# Side-chain replacements in a minibinder against ribosomal protein uL5

The target was the bacterial large ribosomal subunit protein uL5.

Target sequence: MLDDATYTPRLKTLYKDTIRGALKEEFGYKNEMQIPKLDKIVLNIGCGRAAVKDSKKAKSAQEDLTKIAGQKALTTVAKNSIAGFRVREGMPMGAKVTLRGERMYEFLDRLITIAMPRIRDFRGVSGTSFDGRGNYALGLKEHIVFPEIDFDKIDEAWGMDIVIATTANTDAEAKALLKAFNMPFNS

Starting binder sequence: DEELRKLAEKFKEFAKENKVNSESASAEDLRILFIYFFYLNGYDIAFSIYSDDEIKEQFNYFIKLAESR

Computed backbone of the complex, before any changes:
Amino acid sequence: MLDDATYTPRLKTLYKDTIRGALKEEFGYKNEMQIPKLDKIVLNIGCGRAAVKDSKKAKSAQEDLTKIAGQKALTTVAKNSIAGFRVREGMPMGAKVTLRGERMYEFLDRLITIAMPRIRDFRGVSGTSFDGRGNYALGLKEHIVFPEIDFDKIDEAWGMDIVIATTANTDAEAKALLKAFNMPFNS
Amino acid sequence: DEELRKLAEKFKEFAKENKVNSESASAEDLRILFIYFFYLNGYDIAFSIYSDDEIKEQFNYFIKLAESR
């Protein structure tokens, strides 16, 4: 049996070897615990009205998200009715998964280097989509930008929301962290 | 219903904390606000599937609902 416990994602190594030091220098952190790091990435695929007409759509979305994440995703159901978003309580909504650790770094690398360049008319991502608490959010119109998804074999192209949670205390720190990972901010 | 009105009240307060208003906010700004609010409140709604018009309409609806008595 091969010992592969030493494998480390490229971005995790980059963070440890380069990014931490650069952030410490830029912001003048005195305590190593103050240095921002990635916490988790939450992925949420939406089926919308398609799941109402065909209950198998949520399962299909879950299977696609599992391929993208490399980790089993969970199907989601609505907690409340929200008429304007065409959501009824108990309705299948899609799928979600939370990535941490090595899978988080692997996903971020694929997002930045492979998926984002495949976005139609891609011109960068917003540099202002932070929540004031060090979290960043973006939406993708179609999950087919990910290499794990075979366009010829999918049921439907799904929209996806991505939340990148960090330990940064300010938007400026979170942006610097993501920029150091080569997030292609357009401003 | 009353639970939705209470959620709308929380949403209005969240929008104020993030200094968002309907006159200056783009649909993208409002979409991101919805993503954060519903993420923080444990809802699994993907807002990338909605149009810019739907997002703006729902923002105004939530504000109106929060202000209703």
């Amino acid at each position: 049996m091969l010992d592969d416990a030493t494998y480390t994602p490229r971005l995790k190594t980059l963070y440890k070897d380069t990014i931490r030091g650069a952030l410490k220098e830029e912001f003048g952190y005195k305590n190593e615990m103050q240095i921002p790091k990635l916490d988790k990435i939450v992925l949420n695929i939406g089926c919308g009205r398609a799941a109402v007409k065909d209950s198998k759509k949520a399962k299909s979305a879950q299977e696609d998200l599992t391929k993208i994440a490399g980790q089993k995703a969970l199907t989601t159901v609505a907690k409340n009715s929200i008429a304007g978003f065409r959501v009824r309580e108990g309705m299948p909504m899609g799928a979600k998964v939370t990535l941490r650790g090595e899978r988080m770094y692997e996903f971020l690398d694929r997002l930045i280097t492979i998926a984002m360049p495949r976005i139609r008319d891609f011109r960068g991502v917003s540099g202002t989509s932070f929540d004031g608490r060090g979290n960043y959010a973006l939406g993708l119109k179609e999950h087919i930008v990910f290499p794990e998804i075979d366009f010829d074999k999918i049921d439907e192209a799904w929209g996806m929301d991505i939340v990148i949670a960090t330990t940064a205390n300010t938007d400026a720190e979170a942006k610097a962290l993501l920029k150091a990972f080569n997030m292609p901010f357009n401003s | 219903d009353e639970e939705l009105r209470k959620l709308a009240e929380k949403f209005k307060e969240f929008a104020k904390e993030n200094k968002v208003n309907s006159e200056s906010a783009s649909a993208e700004d409002l979409r991101i606000l919805f993503i954060y609010f519903f993420y923080l409140n444990g809802y699994d709604i993907a807002f990338s599937i909605y149009s810019d018009d739907e997002i703006k309409e729902q923002f105004n609806y939530f504000i109106k609902l929060a202000e209703s008595r």

Nothing was measured in the laboratory; all structures and all effects on binding were computed predictions.

## Trial 1: L4E

The L4E variant was expected to bind more tightly than its parent, the starting design. In the binder's first helix, L4 had only grazed target S81 and I82. Glutamate lay against I82 and A83 and hydrogen-bonded to the backbone of A83 and G84. A carboxylate can accept hydrogen bonds from exposed amides, which probably suited this target loop better than leucine did. Although binder Y50 lost its hydrogen bond to the backbone of target F85, the variant became the parent.

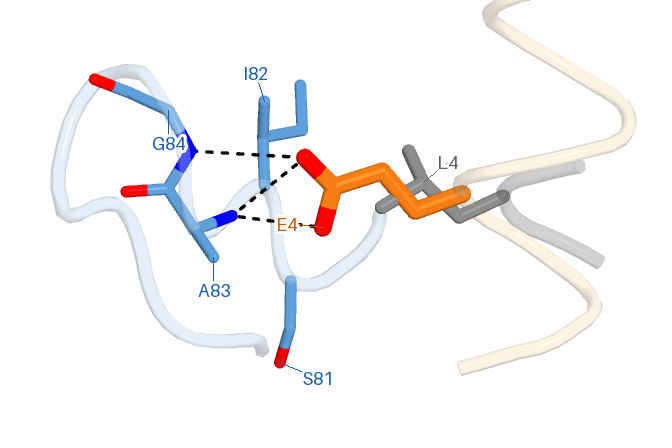
L4E beside target S81, I82, A83 and G84, with the old side chain in gray, the new one in orange and target residues in blue. These views use one predicted model apiece and draw its polar contacts as dashes; the description keeps to bonds found in a majority of the models.

## Trial 2: Y50V

The prediction for Y50V was a poorer binder. Y50, in the loop between the binder's second and third helices, had rested against target F85. Valine lost that contact and only brushed target K141, while binder I45 lost a backbone hydrogen bond to target N44. A short, branched side chain apparently could not span the distance covered by the ring. Tyrosine stayed.

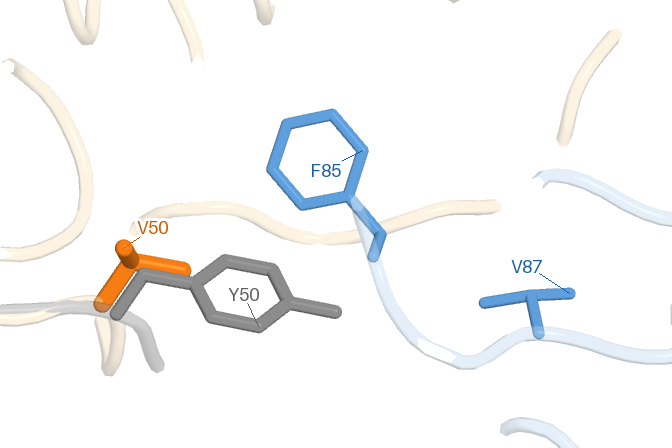
Y50V with target F85 and V87.

## Trial 3: Y50L

In the Y50L variant, modelled recognition of the target was poorer. Leucine preserved the contact with target F85, but binder I45 again lost its bond to target N44, and binder I49 lost contact with target G46. Reaching F85 was thus not enough; the flat aromatic ring may also have supported the shape of the binder's loop. The parent was retained.

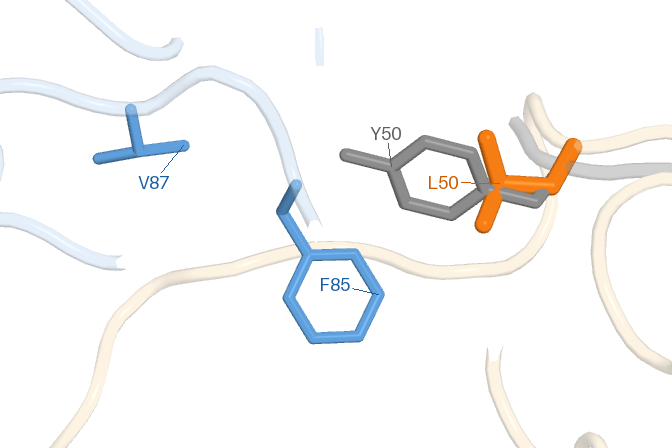
Y50L with target F85 and V87.

## Trial 4: R31K

The R31K variant showed weaker predicted binding. Arginine and lysine alike placed a positive charge from the binder's second helix near target K141, so any repulsion remained. Binder S48 lost a hydrogen bond to the backbone of target L140, but the contacts at position 31 itself did not explain the decline. Arginine was kept.

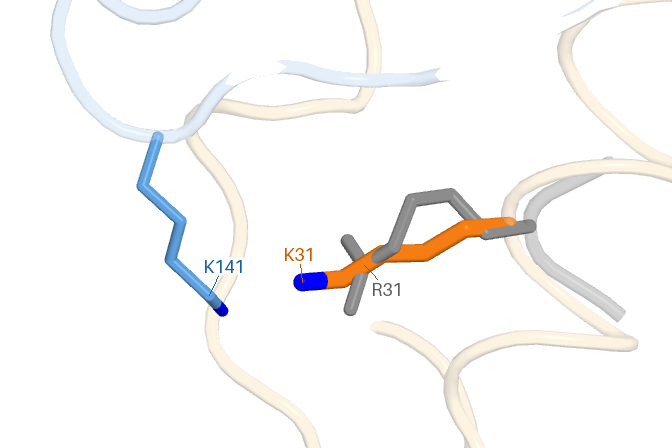
R31K near target K141.

## Trial 5: F47P and I49E

Together, F47P and I49E raised the computed affinity. In the binder's loop, F47 had touched target F85 and made a backbone hydrogen bond to D161; proline, which has no amide hydrogen, barely reached D161. I49 had lain against target G46 and G159. Glutamate contacted target G46 and C47, hydrogen-bonded to the backbone of G48 and R49, and formed a salt bridge with R49.

Binder I45 also gained contacts with target I82, F85 and V87. Either this hydrophobic packing or the new polar network could have helped, and the two replacements were not tested separately. Both were carried forward.

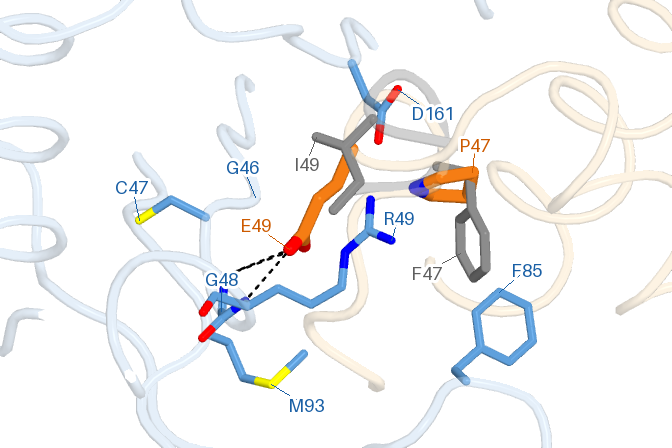
F47P and I49E with target G46, C47, G48, R49, F85, M93 and D161.

## Trial 6: E4T and I35Y

Against the parent, E4T with I35Y was predicted to give a far poorer binder. Threonine kept the hydrogen bond to target A83 but lost the bond to G84 and the contact with I82. In the second helix, I35 had touched target D161, and tyrosine extended to V163 as well. Binder I45 meanwhile lost target I82 and M93. A weaker hold at position 4, crowding by the new ring, or both may have been responsible. Neither replacement was kept.

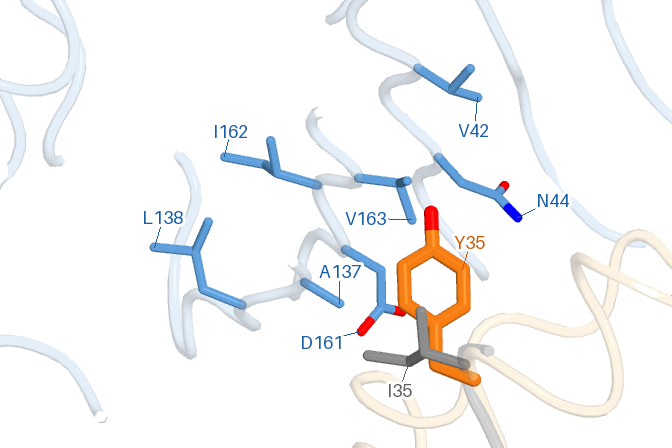
I35Y with target V42, N44, A137, L138, D161, I162 and V163.

## Trial 7: Y43T and E49Q

The variant with Y43T and E49Q was expected to bind about as well as the parent. In the binder's loop, Y43 had lain against target N80 and I82, whereas threonine only skimmed I82. Glutamine retained the contact with target G46 and the hydrogen bond to G48 but lost the interactions with C47 and R49. The result suggested that neither the ring at 43 nor the salt bridge at 49 was indispensable. The parent stood.

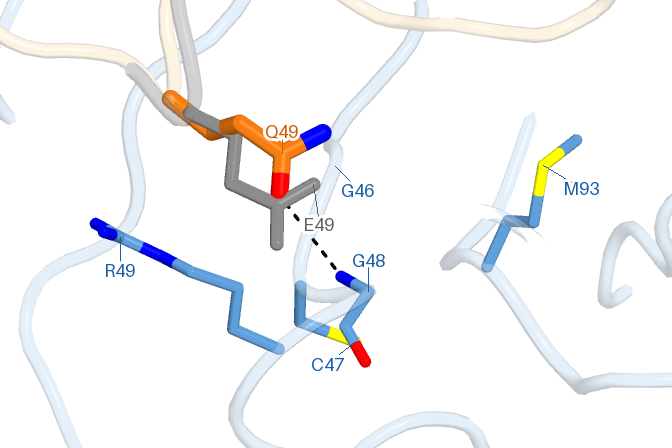
E49Q with target G46, C47, G48, R49 and M93.

## Trial 8: E4H and F34A

For E4H with F34A, the modelled verdict was a worse binder. Histidine hydrogen-bonded to the backbone of target S81, giving up glutamate's bonds to A83 and G84. In the second helix, F34 had met target F85, while alanine made no lasting contact. Binder F62 lost F85 too. Both replacements plausibly loosened the hold on the same target loop, so the cost could not be assigned to either. The pair was discarded.

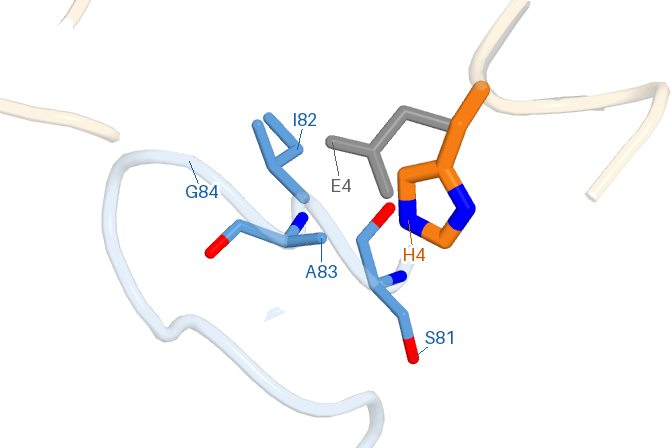
E4H with target S81, I82, A83 and G84.

## Trial 9: Y43L

In the Y43L variant, predicted recognition was essentially intact. Leucine made only glancing contact with target N80 and I82, where tyrosine had sat closely, and binder G42 gained a backbone hydrogen bond to target K79. This replacement, made alone, supported the inference that the ring at 43 contributed little. It was not adopted.

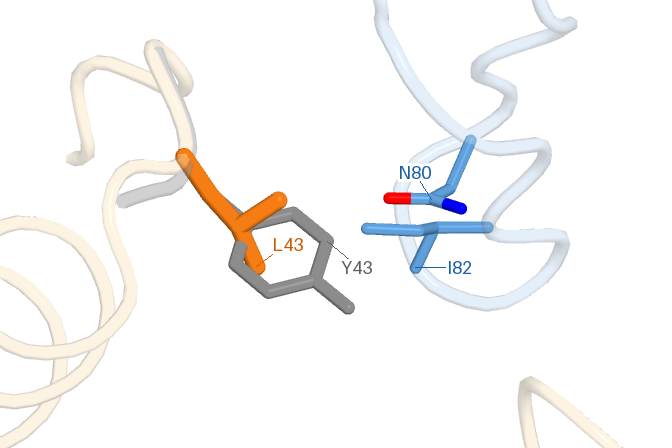
Y43L with target N80 and I82.

## Trial 10: F38W and Y50R

The variant carrying F38W and Y50R showed poorer computed binding. In the second helix, F38 had touched target F85, and tryptophan added I82. In this parent, Y50 lay against target R49 and F85 and hydrogen-bonded to the F85 backbone; arginine merely grazed F85 and V87. The decline agreed with the earlier replacements of Y50, although the bulkier tryptophan may have shared the blame. Neither was retained.

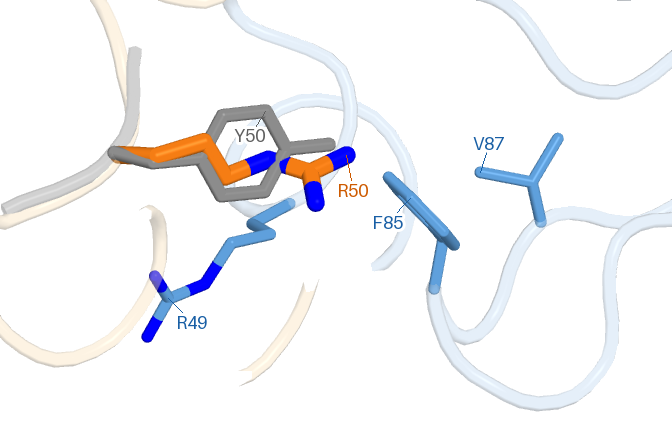
Y50R with target R49, F85 and V87.

## Trial 11: L7I and P47V

L7I and P47V together spared the predicted affinity. In the first helix, isoleucine touched target N80 where L7 had touched I82. Valine restored the backbone hydrogen bond to target D161 that proline could not donate, but binder Y43 and I45 lost contact with I82. Gains and losses may have cancelled, and proline did not appear essential. The parent was unchanged.

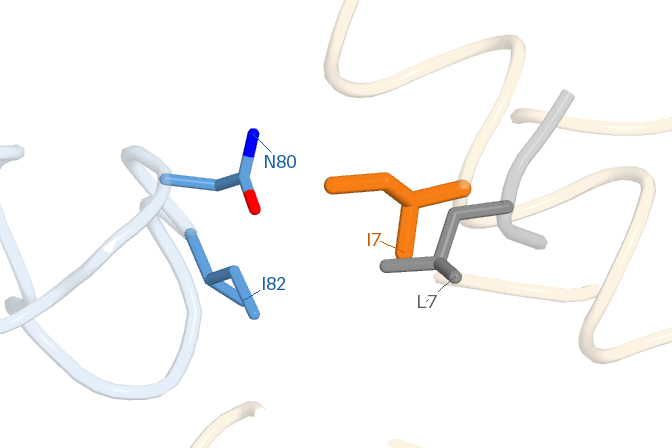
L7I with target N80 and I82.

## Trial 12: Q58I

Against the parent, Q58I was predicted to leave binding much the same. Q58, in the binder's third helix, had contacted target F85, and isoleucine contacted both G84 and F85. The position seemed to accept a polar or a nonpolar side chain at this edge of the target loop. Glutamine remained.

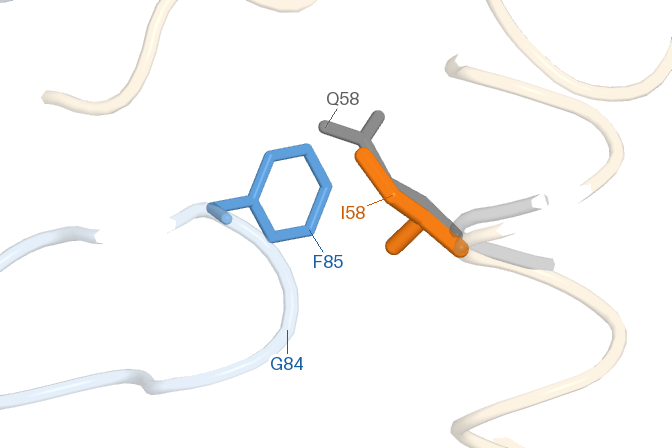
Q58I with target G84 and F85.

## Trial 13: F34Q and A46R

The variant with F34Q and A46R was expected to bind far less tightly than the parent. Glutamine retained only a trace of the contact between binder F34 and target F85. In the binder's loop, A46 had touched target N44; arginine hydrogen-bonded to N44 and T76 and pressed against I45 and G46, but binder D44 lost its backbone bond to N44. The added contacts may have reflected crowding, and the missing aromatic ring offered another explanation. Both replacements were dropped.

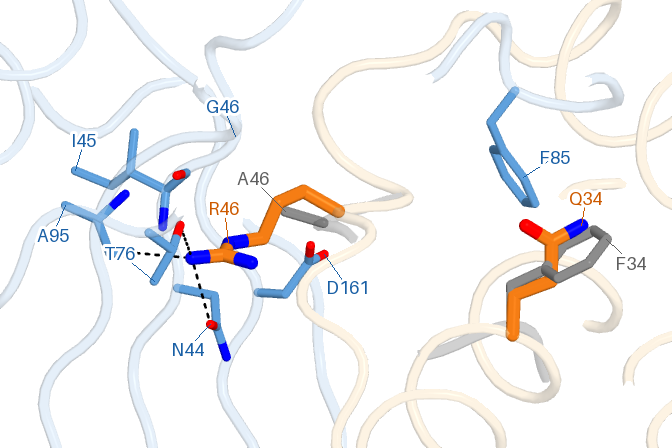
F34Q and A46R with target N44, I45, G46, T76, F85, A95 and D161.

## Trial 14: Y36L and L40R

The prediction for Y36L with L40R was a far better binder. Both positions lay in the second helix. Y36 had hydrogen-bonded to the backbone of target S129, D131, N135 and A137; leucine gave up those bonds but stayed against F130, D131, N135 and A137. L40 had scarcely reached target R133, whereas arginine formed a salt bridge with D131 and lay alongside R133 despite their like charges.

Binder F14, I32 and I35 gained contacts with target D131, S129 and A137, respectively. The smaller leucine may have let the helix settle while arginine supplied a complementary charge, but their contributions were not separated. This variant became the parent.

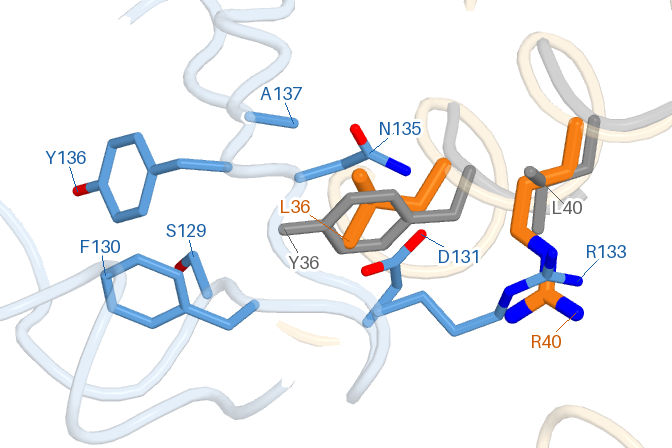
Y36L and L40R with target S129, F130, D131, R133, N135, Y136 and A137.

## Trial 15: I32L

In the I32L variant, modelled recognition was about the same. Both isomers reached from the second helix to target S129, A137 and L138. Binder R40 gained a hydrogen bond to the backbone of target D131 without evident benefit. Branching seemed to matter little at position 32, and isoleucine stayed.

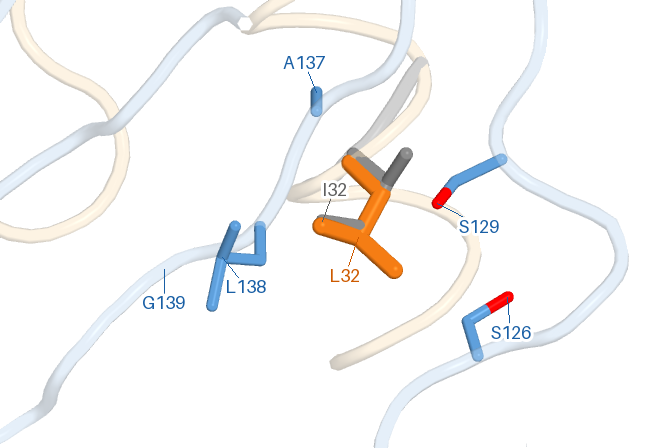
I32L with target S126, S129, A137, L138 and G139.

## Trial 16: N18Q and Y39F

The variant combining N18Q and Y39F showed essentially unchanged predicted binding. In the first helix, N18 had only brushed target F130 and D131; the longer glutamine hydrogen-bonded to the D131 backbone. In the second helix, phenylalanine kept tyrosine's contacts with target K40 and V163 and added V42 and N135. Binder L36 lost target F130, perhaps offsetting these gains. The parent was kept.

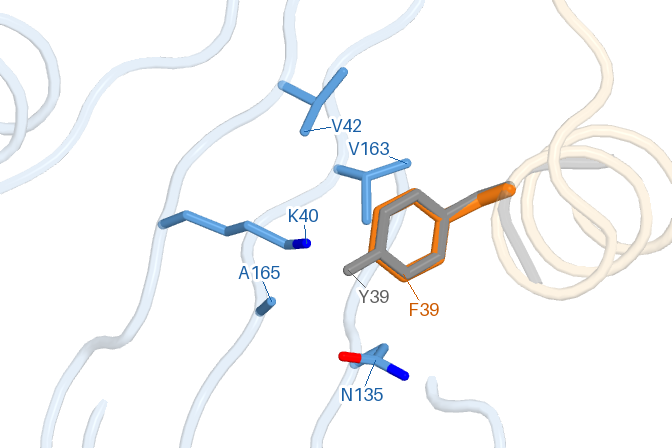
Y39F with target K40, V42, N135, V163 and A165.

## Trial 17: N18Q and A46S

N18Q with A46S left the computed affinity about where it was. Glutamine again bonded to target D131, and binder L36 again lost F130. Where alanine had simply touched target N44, serine hydrogen-bonded to the backbone of N44 and G46 and to D161. Such bonds replace ones to water, which may explain why they brought no net gain. Neither replacement was adopted.

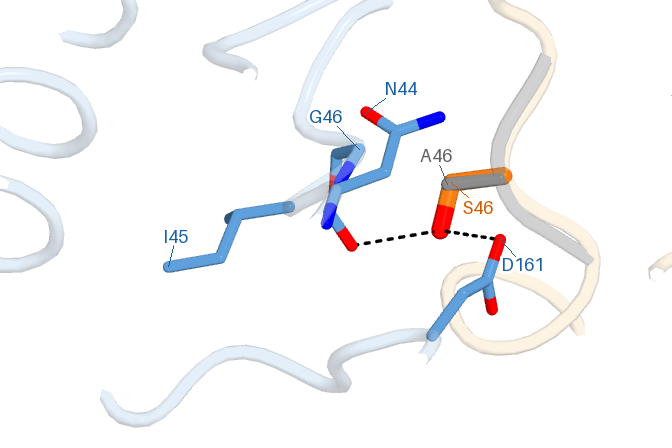
A46S with target N44, I45, G46 and D161.

## Trial 18: Y39F

Against the parent, Y39F alone was predicted to give an equivalent binder. Phenylalanine again added target V42 and N135 to the contacts with K40 and V163. The hydroxyl therefore appeared dispensable, and the wider contact offered no clear advantage. Tyrosine was retained.

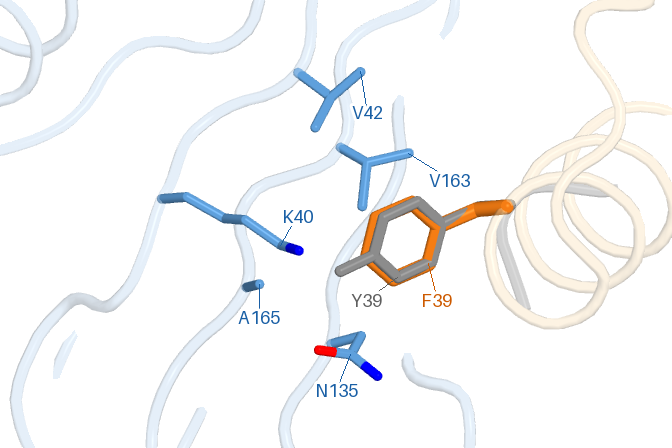
Y39F with target K40, V42, N135, V163 and A165.

## What the target asked of a binder

The best design came from trial 14 and carried L4E, Y36L, L40R, F47P and I49E. It was predicted to bind far better than the starting design, with a confidently modelled interface.

Final binder sequence: DEEERKLAEKFKEFAKENKVNSESASAEDLRILFILFFYRNGYDIAPSEYSDDEIKEQFNYFIKLAESR

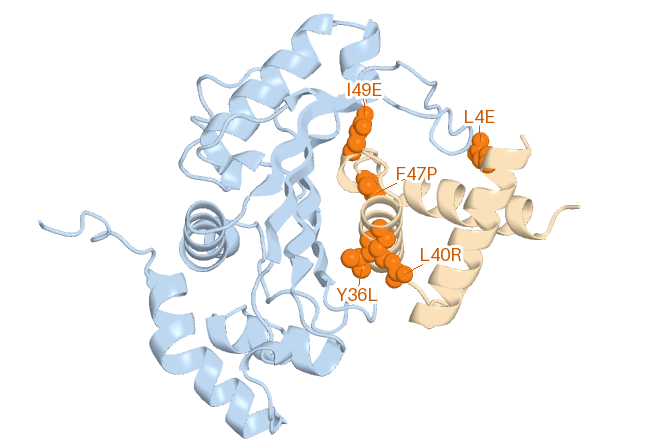
The final complex, with the target in pale blue, the binder in pale orange and side chains that differ from the start as orange spheres.

The predictions favored a nonpolar and aromatic surface around target I82 and F85, supplied by binder F34, F38, I45, Y50 and F62, with glutamate at position 4 engaging the backbone of target A83 and G84. Near target D131 and A137, they favored leucine at 36 paired with arginine at 40, supported by aliphatic side chains at 32 and 35.

The binder's loop provided polar anchors: D44 to target N44 and K96, S48 to M160 and D161, and E49 to G48 and R49. Glutamine also appeared acceptable at 49, as did a small polar residue at 46. Positions 32, 39, 43, 47 and 58 tolerated the alternatives tried.

The predictions argued most directly against valine or leucine at 50 and lysine at 31. With less certainty, since the replacements came in pairs, they disfavored removing the ring at 34, replacing E4 with threonine or histidine, placing arginine at 50, and adding bulk at 35, 38 or 46.